Scientist: How can an antibody grip a helical surface where charged side chains lie among leucines, without burying a charge unpaired? The target is a helix-turn-helix transcriptional regulator from the Vibrio harveyi group.

Target sequence: MLENYPQKTILDFVSMEEMQSLFGSRRSIYDQIQDGRLPKPLNPYGNRRMWPKSEILELQRAILLGYTKPQIKELVVELTAKRKELAESLVSPQEQKTELAK

Starting Fv, with VH and VL each numbered sequentially: VH: EVQLQQSGAELVKPGASVKLSCKASGYTFTSYYMHWVKQRPGRGLEWIGRILPSAGLTKYNLKFKSKATLTVDKPSSTAYMQLSSLTSEDSAVYYCARTGYFYYDAFDYWGQGTTLTVSS VL: QAVVTQESALTTSPGETVTLTCRSSTGALILLAHPNWVQEKPRHLFTGLIGGTSNRVPGVPARFSGSLIGNKAALTITGAQTEDEAIYFCALGIFLRTVFGGGTKLTVL

Predicted structure:
């Protein structure tokens, strides 16, 4: 079960290698990103492409439920829009309280 | 303590528009989905739609897509629902309710409801 | 469109165990629909009980539990109390939308 922020102060990520086992070749993954069916990766260390695990799990759930391509694209937009909240889970409790007071 | 305080009852004429409000307090407004729900006597609950306040991202029940418009004002932690082209079918009690990071999390807090009466 | 179906009314007695159910017309995979349970008491008092099939909202009495029975969501009240007399709504989250059921009126006599 996830709290207000789905990740703790340490986020779980899915690597490009793991994505390939789930969504196909590297080329196919970039094609799906370009078409909006996968979210763009993050570069948490500047040179590795990774995805928040919570986003990938949600996409797998959608596939199992039989979402159409337009529905998958809608989901990707929503997942991407929530990345601010996800990023805030990485801020220390002190910094997080200060930002939330604004 | 989490509170969702809704605006007062409205009496309006057919064809008009109305804007209902839901002021949130006691939590980080941008971290929770805000939903709007319609209740008519004997008809149970109808989900109208939701908004993710941080991005203004909305999703609507297709039945209400042309009827309702959801917005937020982040500085005041207030969610709004505008209902247009009102008819007697829009007379109901309207609630705001929140869910967590996922839109399908528990509806843990509800507003007190706003009664809308559309007189013909 | 999905239709969410609940019993219209159930009657129980104090101390008894009662189970309310919820299903979807398209819900072959009810587990993935993330059933929610909400209680409505008089004066339009709404309280969230369960989210994510079985996750009790903090402060909700332990006698309320959520589960799956076959391809239905279930809300079980173990040792019903008179104050549990209420209307109980199920909500399912699928295709990025939420669908409420018609509600079950629970009478405790």
């Amino acid at each position: 079960m996830l709290e207000n922020y789905p990740q703790k102060t340490i986020l779980d990520f899915v690597s490009m290698e793991e994505m390939q086992s789930l969504f196909g070749s590297r080329r196919s993954i970039y094609d799906q990103i370009q078409d909006g069916r996968l979210p763009k990766p993050l570069n948490p260390y500047g040179n590795r492409r990774m995805w928040p695990k919570s986003e990938i799990l949600e996409l797998q759930r959608a596939i199992l439920l039989g979402y159409t391509k337009p529905q998958i694209k809608e989901l990707v937009v929503e997942l991407t829009a929530k990345r601010k909240e996800l990023a805030e889970s990485l801020v220390s409790p002190q910094e997080q309280k200060t930002e939330l007071a604004k | 303590e989490v509170q969702l305080q809704q605006s007062g009852a409205e009496l309006v004429k057919p064809g008009a528009s109305v804007k209902l409000s839901c002021k949130a307090s006691g939590y980080t407004f941008t971290s929770y989905y805000m939903h709007w729900v319609k209740q008519r006597p004997g008809r149970g609950l109808e989900w109208i739609g939701r908004i993710l306040p941080s991005a203004g991202l909305t999703k609507y029940n297709l039945k209400f897509k042309s009827k309702a418009t959801l917005t937020v004002d982040k500085p005041s932690s207030t969610a709004y629902m505008q209902l247009s082209s009102l008819t007697s079918e829009d007379s109901a009690v309207y609630y705001c309710a929140r869910t967590g990071y996922f839109y399908y999390d528990a509806f843990d807090y509800w507003g007190q409801g706003t009664t809308l009466t559309v007189s013909s | 469109q999905a239709v969410v179906t609940q019993e219209s009314a159930l009657t129980t007695s104090p101390g008894e165990t009662v189970t309310l159910t919820c299903r979807s017309s398209t819900g072959a995979l009810i587990l993935l629909a993330h059933p929610n349970w909400v209680q409505e008491k008089p004066r339009h008092l709404f309280t969230g009980l369960i989210g994510g099939t079985s996750n009790r909202v903090p402060g909700v009495p332990a006698r309320f539990s959520g589960s799956l029975i076959g391809n239905k969501a279930a809300l079980t009240i173990t040792g019903a109390q008179t104050e549990d007399e209420a209307i109980y709504f199920c909500a399912l989250g699928i295709f990025l939308r939420t669908v409420f059921g018609g509600g079950t009126k629970l009478t405790v006599l």

Colleague: It needs both polar partners and hydrophobic packing. All structures and binding effects here are computed, not measured in a laboratory.

Scientist: What does VH L52I do in the first round?

Colleague: Predicted affinity falls sharply. L52 in CDR-H2 packs against target K82, while the variant has no reliable pose. Isoleucine branches nearer the backbone and may fit poorly there.

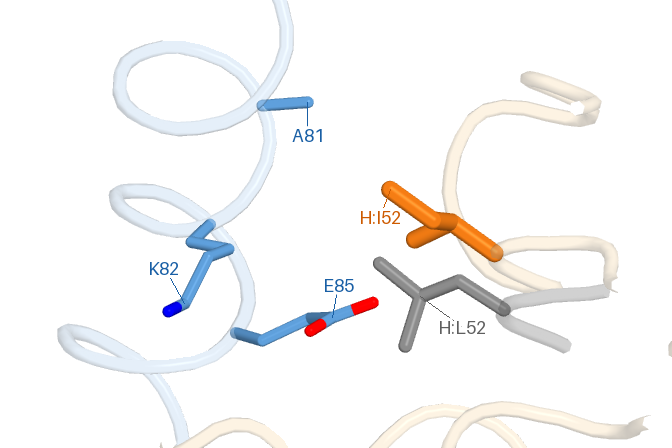
VH L52I beside target A81, K82 and E85, with the old side chain gray, the new orange and the target blue. Here and below, any dashes link polar atoms that lie close in one sampled model; the text counts only contacts that most of the models share.

Scientist: And VH Y101G, in CDR-H3?

Colleague: Predicted affinity decreases steeply. Y101 rests against target K82 and hydrogen-bonds to it through the backbone. With glycine the model cannot place the antibody confidently, perhaps because packing is lost and the loop loosens.

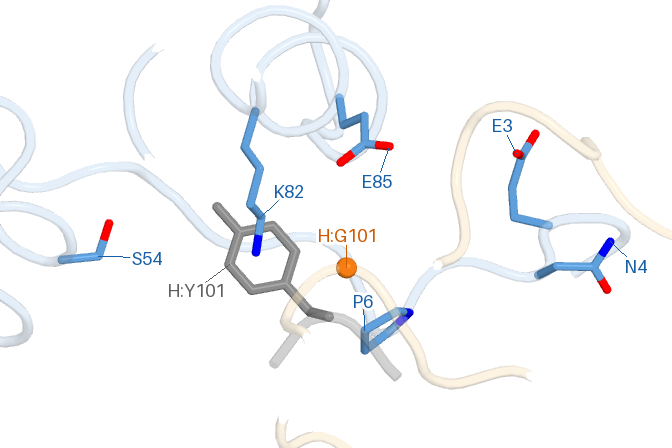
VH Y101G near target S54, K82 and E85.

Scientist: What about VL R97L?

Colleague: Predicted affinity is essentially unchanged. Neither side chain at this CDR-L3 position keeps contact with the target, so we stay with the starting design.

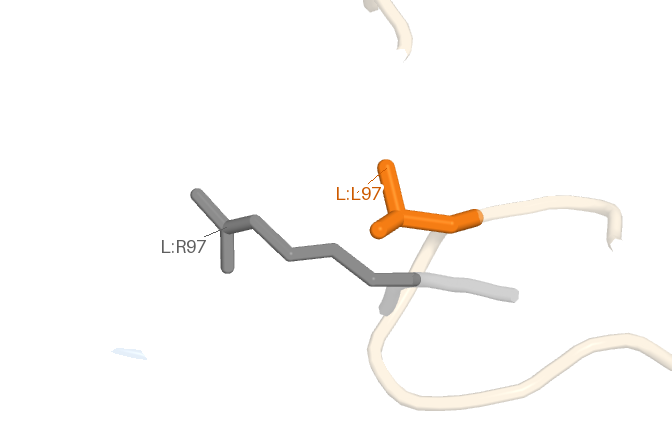
VL R97L, with no target residue close enough to draw.

Scientist: How does VH Y101T fare?

Colleague: Predicted affinity falls. Threonine keeps the backbone bond and packing with target K82, but the pose moves and VH Y103 meets target R61. A small polar side chain may fill the space inadequately.

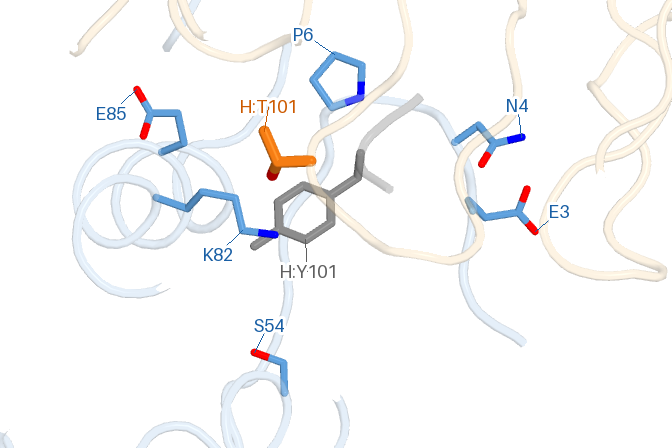
VH Y101T near target P6, S54 and K82.

Scientist: Suppose we combine VH S31Y and F102Y?

Colleague: Predicted affinity rises, making this the best design so far. In CDR-H1, S31 only grazes target E85, whereas the larger Y31 packs against target Y5, E85 and E88. In CDR-H3, Y102 keeps phenylalanine's packing on target E58 and adds a hydrogen bond to the backbone of target S54. The pose shifts, and VH Y101 also bonds to that serine. Either mutation, or both, could be responsible.

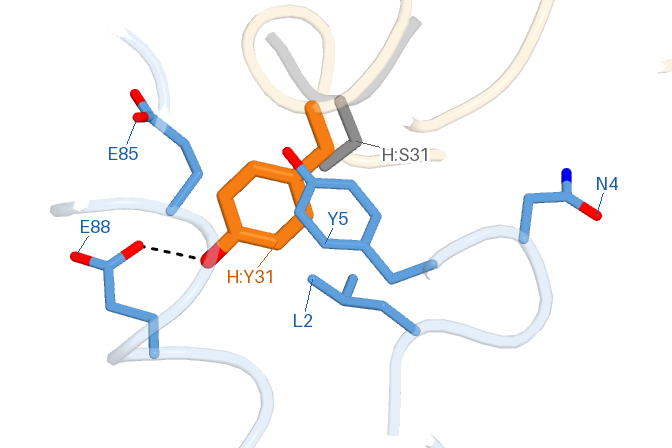
VH S31Y near target Y5, E85 and E88.

Scientist: On that design, what about VH Y104S with VL G93R?

Colleague: There is a large decrease in predicted affinity. Y104 in CDR-H3 hydrogen-bonds to target E58 and packs against E58 and R61, while the backbone of G93 in CDR-L3 bonds to target R61. The variant has no dependable pose. Losing the ring or crowding arginine against arginine could each explain it.

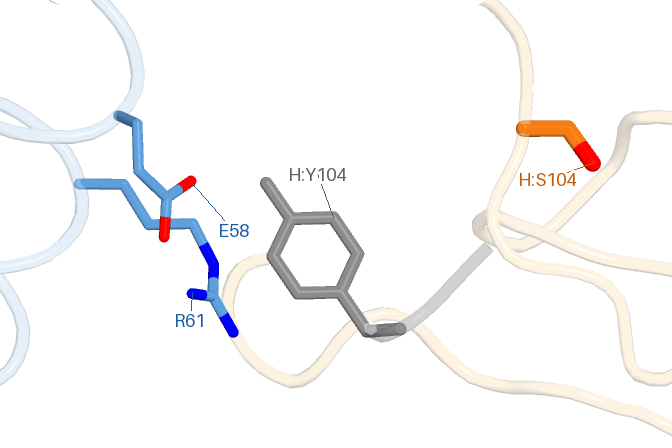
VH Y104S laid onto the earlier pose, with target E58 and R61.

Scientist: And VH T30N?

Colleague: Predicted affinity decreases. T30 in CDR-H1 brushes target Y5 and E85, asparagine only E85. The pose shifts: VH S54 gains a hydrogen bond to target E85, but VH Y101 and Y102 lose theirs to target S54. The cost may be indirect.

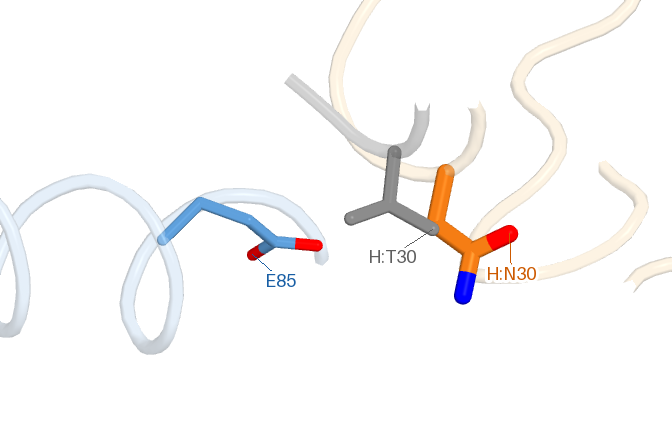
VH T30N near target E85.

Scientist: What happens with VH D108G plus VL G93S?

Colleague: Predicted affinity falls a long way. D108 in CDR-H3 loses its faint contact with target N4, and VL position 93 its backbone bond to target R61. Hydrogen bonds from VH Y33 to target K82 and from VH Y101 and Y102 to target S54 also go, despite new polar contacts with target E74 and E85. Either mutation might reshape the loops.

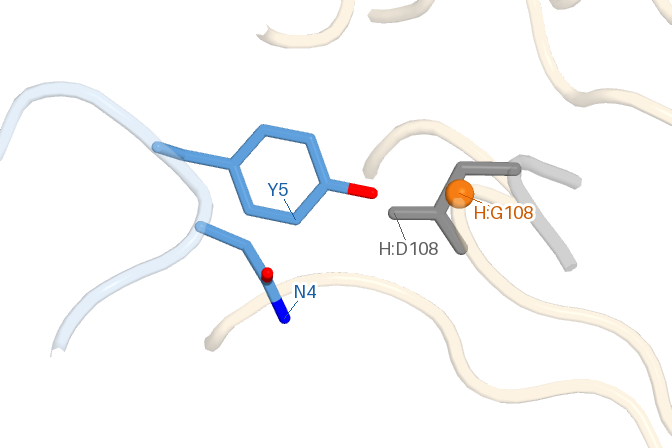
VH D108G near target N4 and Y5.

Scientist: What does VH Y101S give?

Colleague: A steep fall in predicted affinity. Y101 now packs against target Y5, P6, S54, K82 and L86, with hydrogen bonds to N4, S54 and K82. Serine yields no trustworthy pose, probably offering too little hydrophobic surface.

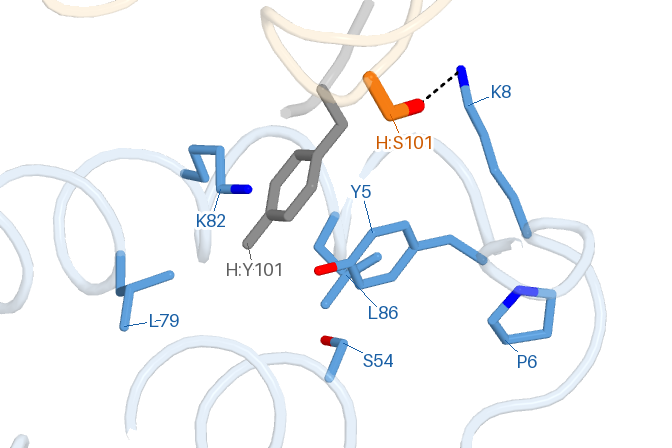
VH Y101S near target Y5, P6, K82 and L86.

Scientist: How about VH Y32E together with Y103R?

Colleague: Predicted affinity decreases greatly. Y32 in CDR-H1 packs against target N4, and Y103 in CDR-H3 skims target R61 and Y67. Replacing both rings with charges leaves the pose uncertain, and their effects cannot be separated.

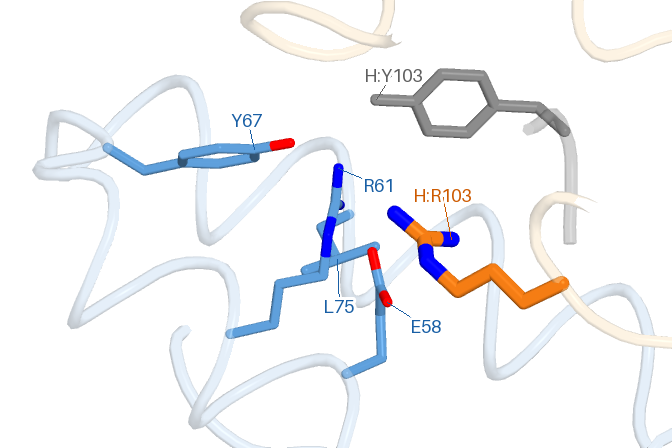
VH Y103R laid onto the earlier pose, with target E58, R61, Y67 and L75.

Scientist: And VH Y101L?

Colleague: Predicted affinity increases, and this becomes the best design so far. Leucine gives up tyrosine's contacts with target N4, Y5, P6 and S54, but keeps the backbone bond to K82 and packs against K82, E85 and L86. It plausibly suits their hydrocarbon portions. As the pose shifts, VH Y32 bonds to target E95 and VH Y102 packs against target S54 and L86, though Y102 loses its hydrogen bond and VH Y31 leaves target Y5.

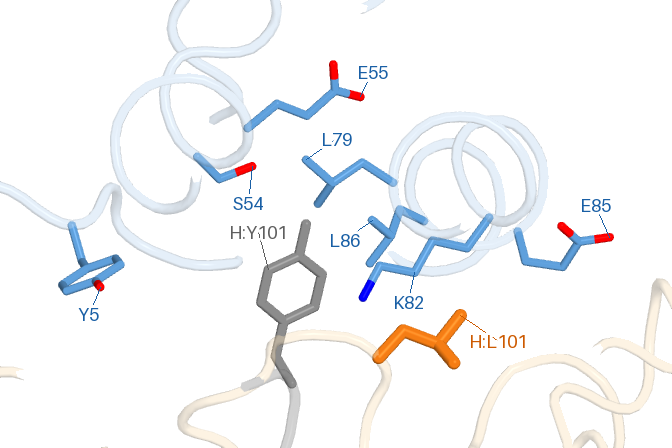
VH Y101L near target K82, E85 and L86.

Scientist: What do VL L31M and F95M do together?

Colleague: Predicted affinity holds about steady, so neither is kept. Position 31 in CDR-L1 has no lasting target contact either way. In CDR-L3, methionine preserves phenylalanine's packing and backbone bond with target Y67, suggesting another sizeable hydrophobic residue can serve.

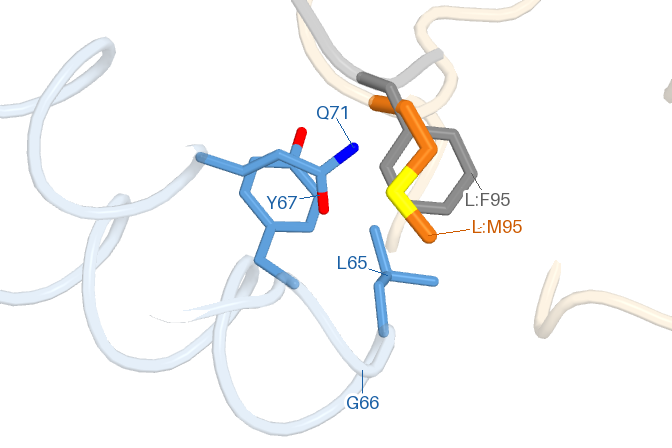
VL F95M near target L65, Y67 and Q71.

Scientist: What about VH Y103K?

Colleague: Predicted affinity falls heavily. Y103 now packs against target E58 and L75 and hydrogen-bonds to E78. Lysine retains only the E58 packing, and the shifted pose loses bonds from VL H34 to target E58 and VL F95 to target Y67. Even among glutamates, a positive charge seems a poor substitute for the ring and hydroxyl.

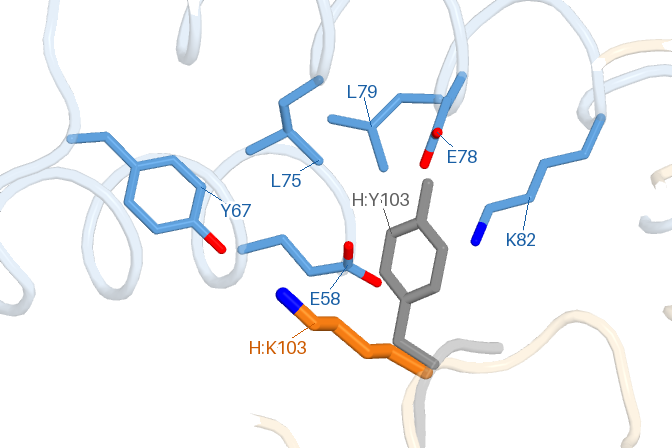
VH Y103K near target E58, L75 and E78.

Scientist: And VH L57P with D105S?

Colleague: The decrease in predicted affinity is large. In CDR-H2, proline extends leucine's packing on target E78 to V77 and A81. In CDR-H3, serine abandons aspartate's salt bridge with target K8. VH Y33 also loses its bond to target K82, and VH Y102 and Y103 lose some packing. The missing charge or proline's backbone constraint could be the cause.

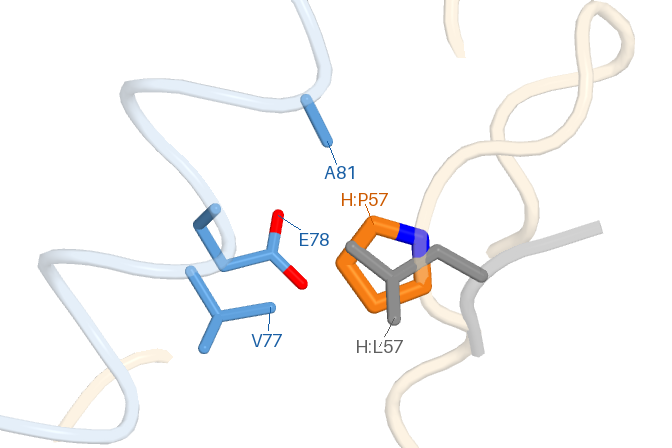
VH L57P near target V77, E78 and A81.

Scientist: How does VH L101F compare?

Colleague: Predicted affinity decreases sharply. Phenylalanine still packs against target K82, E85 and L86, but loses leucine's backbone bond to K82. The pose moves, and VH Y103 lets go of target L75 and E78. The rigid ring may displace the loop.

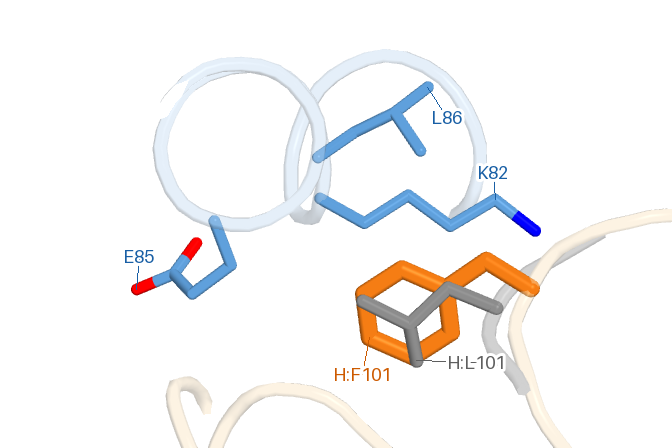
VH L101F near target K82, E85 and L86.

Scientist: What about VL I94T?

Colleague: Predicted affinity rises, giving a new best design so far. Isoleucine at this CDR-L3 position has no stable contact, while similarly branched threonine brings a hydroxyl and hydrogen-bonds to target Y67. VL F95 gains packing on target E74 and L75, and VH Y103 bonds to target K82. These gains apparently outweigh losing the backbone bonds from VL F95 and L96 to target Y67, and VL L32's packing on target R61.

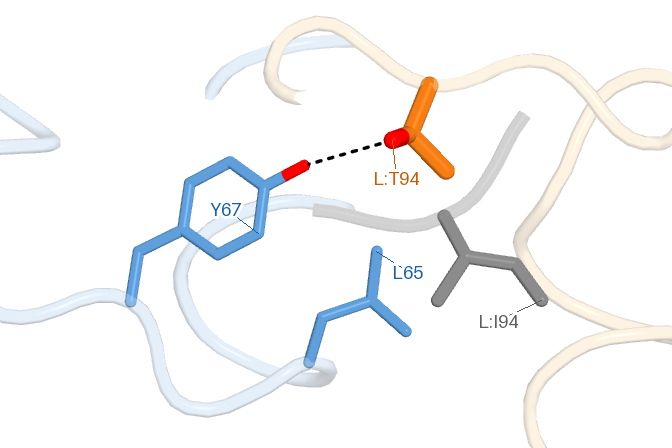
VL I94T near target L65 and Y67, with the old binder laid onto the new pose.

Scientist: And VH K59F?

Colleague: Predicted affinity falls steeply. K59 in CDR-H2 forms a salt bridge with target E74. Phenylalanine cannot pair with that charge, which may be why no convincing pose emerges.

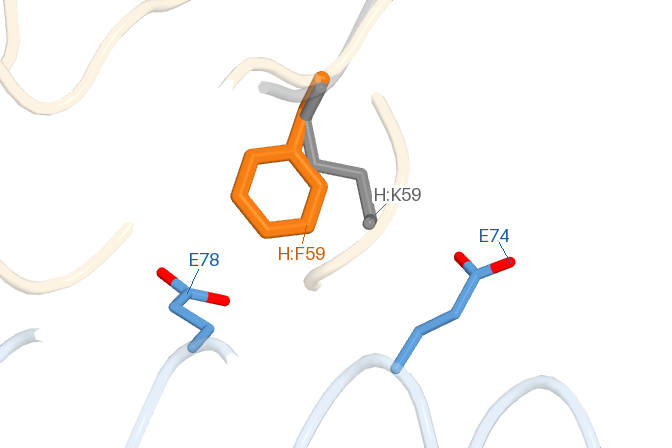
VH K59F near target E74 and E78.

Scientist: What does VL F95T do?

Colleague: It brings a large decrease in predicted affinity. F95 packs against target Y67, E74, L75 and E78. Threonine keeps only L75, though it adds a hydrogen bond to target E58, and VH L101 and Y104 lose packing on target E85 and Y5, respectively. The new bond seems unable to replace a broad hydrophobic contact.

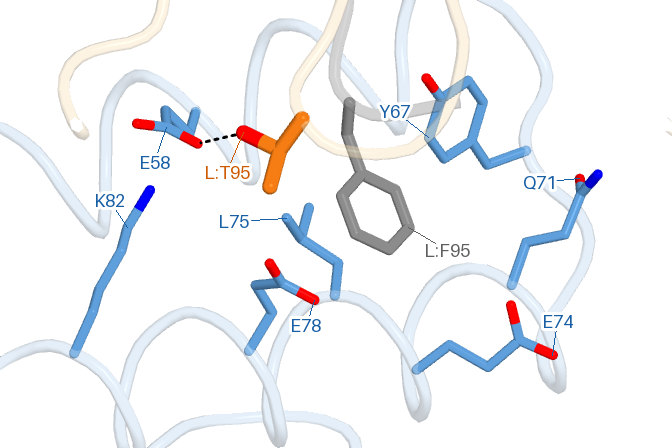
VL F95T near target E58, Y67, E74 and L75.

Scientist: Which design is best overall?

Colleague: The one carrying VH S31Y, Y101L and F102Y with VL I94T. Its predicted affinity is far above the starting design's, and its interface is modelled confidently.

Final sequence: VH: EVQLQQSGAELVKPGASVKLSCKASGYTFTYYYMHWVKQRPGRGLEWIGRILPSAGLTKYNLKFKSKATLTVDKPSSTAYMQLSSLTSEDSAVYYCARTGLYYYDAFDYWGQGTTLTVSS VL: QAVVTQESALTTSPGETVTLTCRSSTGALILLAHPNWVQEKPRHLFTGLIGGTSNRVPGVPARFSGSLIGNKAALTITGAQTEDEAIYFCALGTFLRTVFGGGTKLTVL

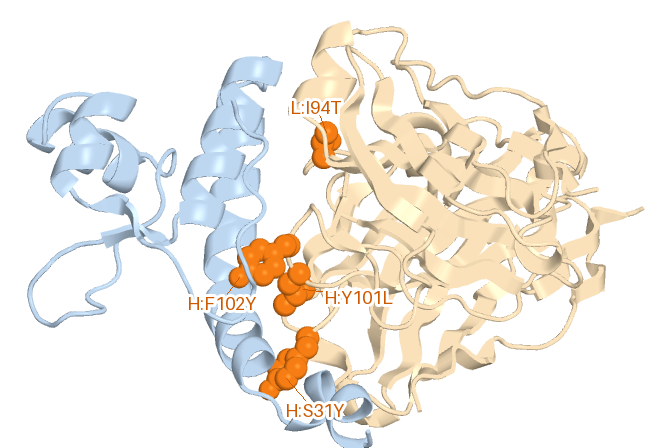
The final complex, with the target pale blue, the binder pale orange and side chains that differ from the start as orange spheres.

Scientist: So what does this target want from a binder?

Colleague: The predictions favor matched charges: VH K59 with target E74 and, though not tested alone, VH R50 with target E78 and VH D105 with target K8. They favor leucines at VH 52 and 101 against target K82, and tyrosine at VH 103, packing on target E58 and L75 while bonding to E78 and K82. VH Y33 bonds to that same pair, and VH Y31 and Y102, introduced together, cover target E85 and E88, and S54 and L86, respectively.

In VL, they favor a hydrogen-bonding threonine at 94 and a large hydrophobic residue at 95, both against target Y67, while L32 covers target L64 and L65.

They argue against isoleucine at VH 52, small residues or phenylalanine at VH 101, lysine at VH 103, phenylalanine at VH 59 and threonine at VL 95. Polar groups seem to help most where they add a bond without sacrificing packing.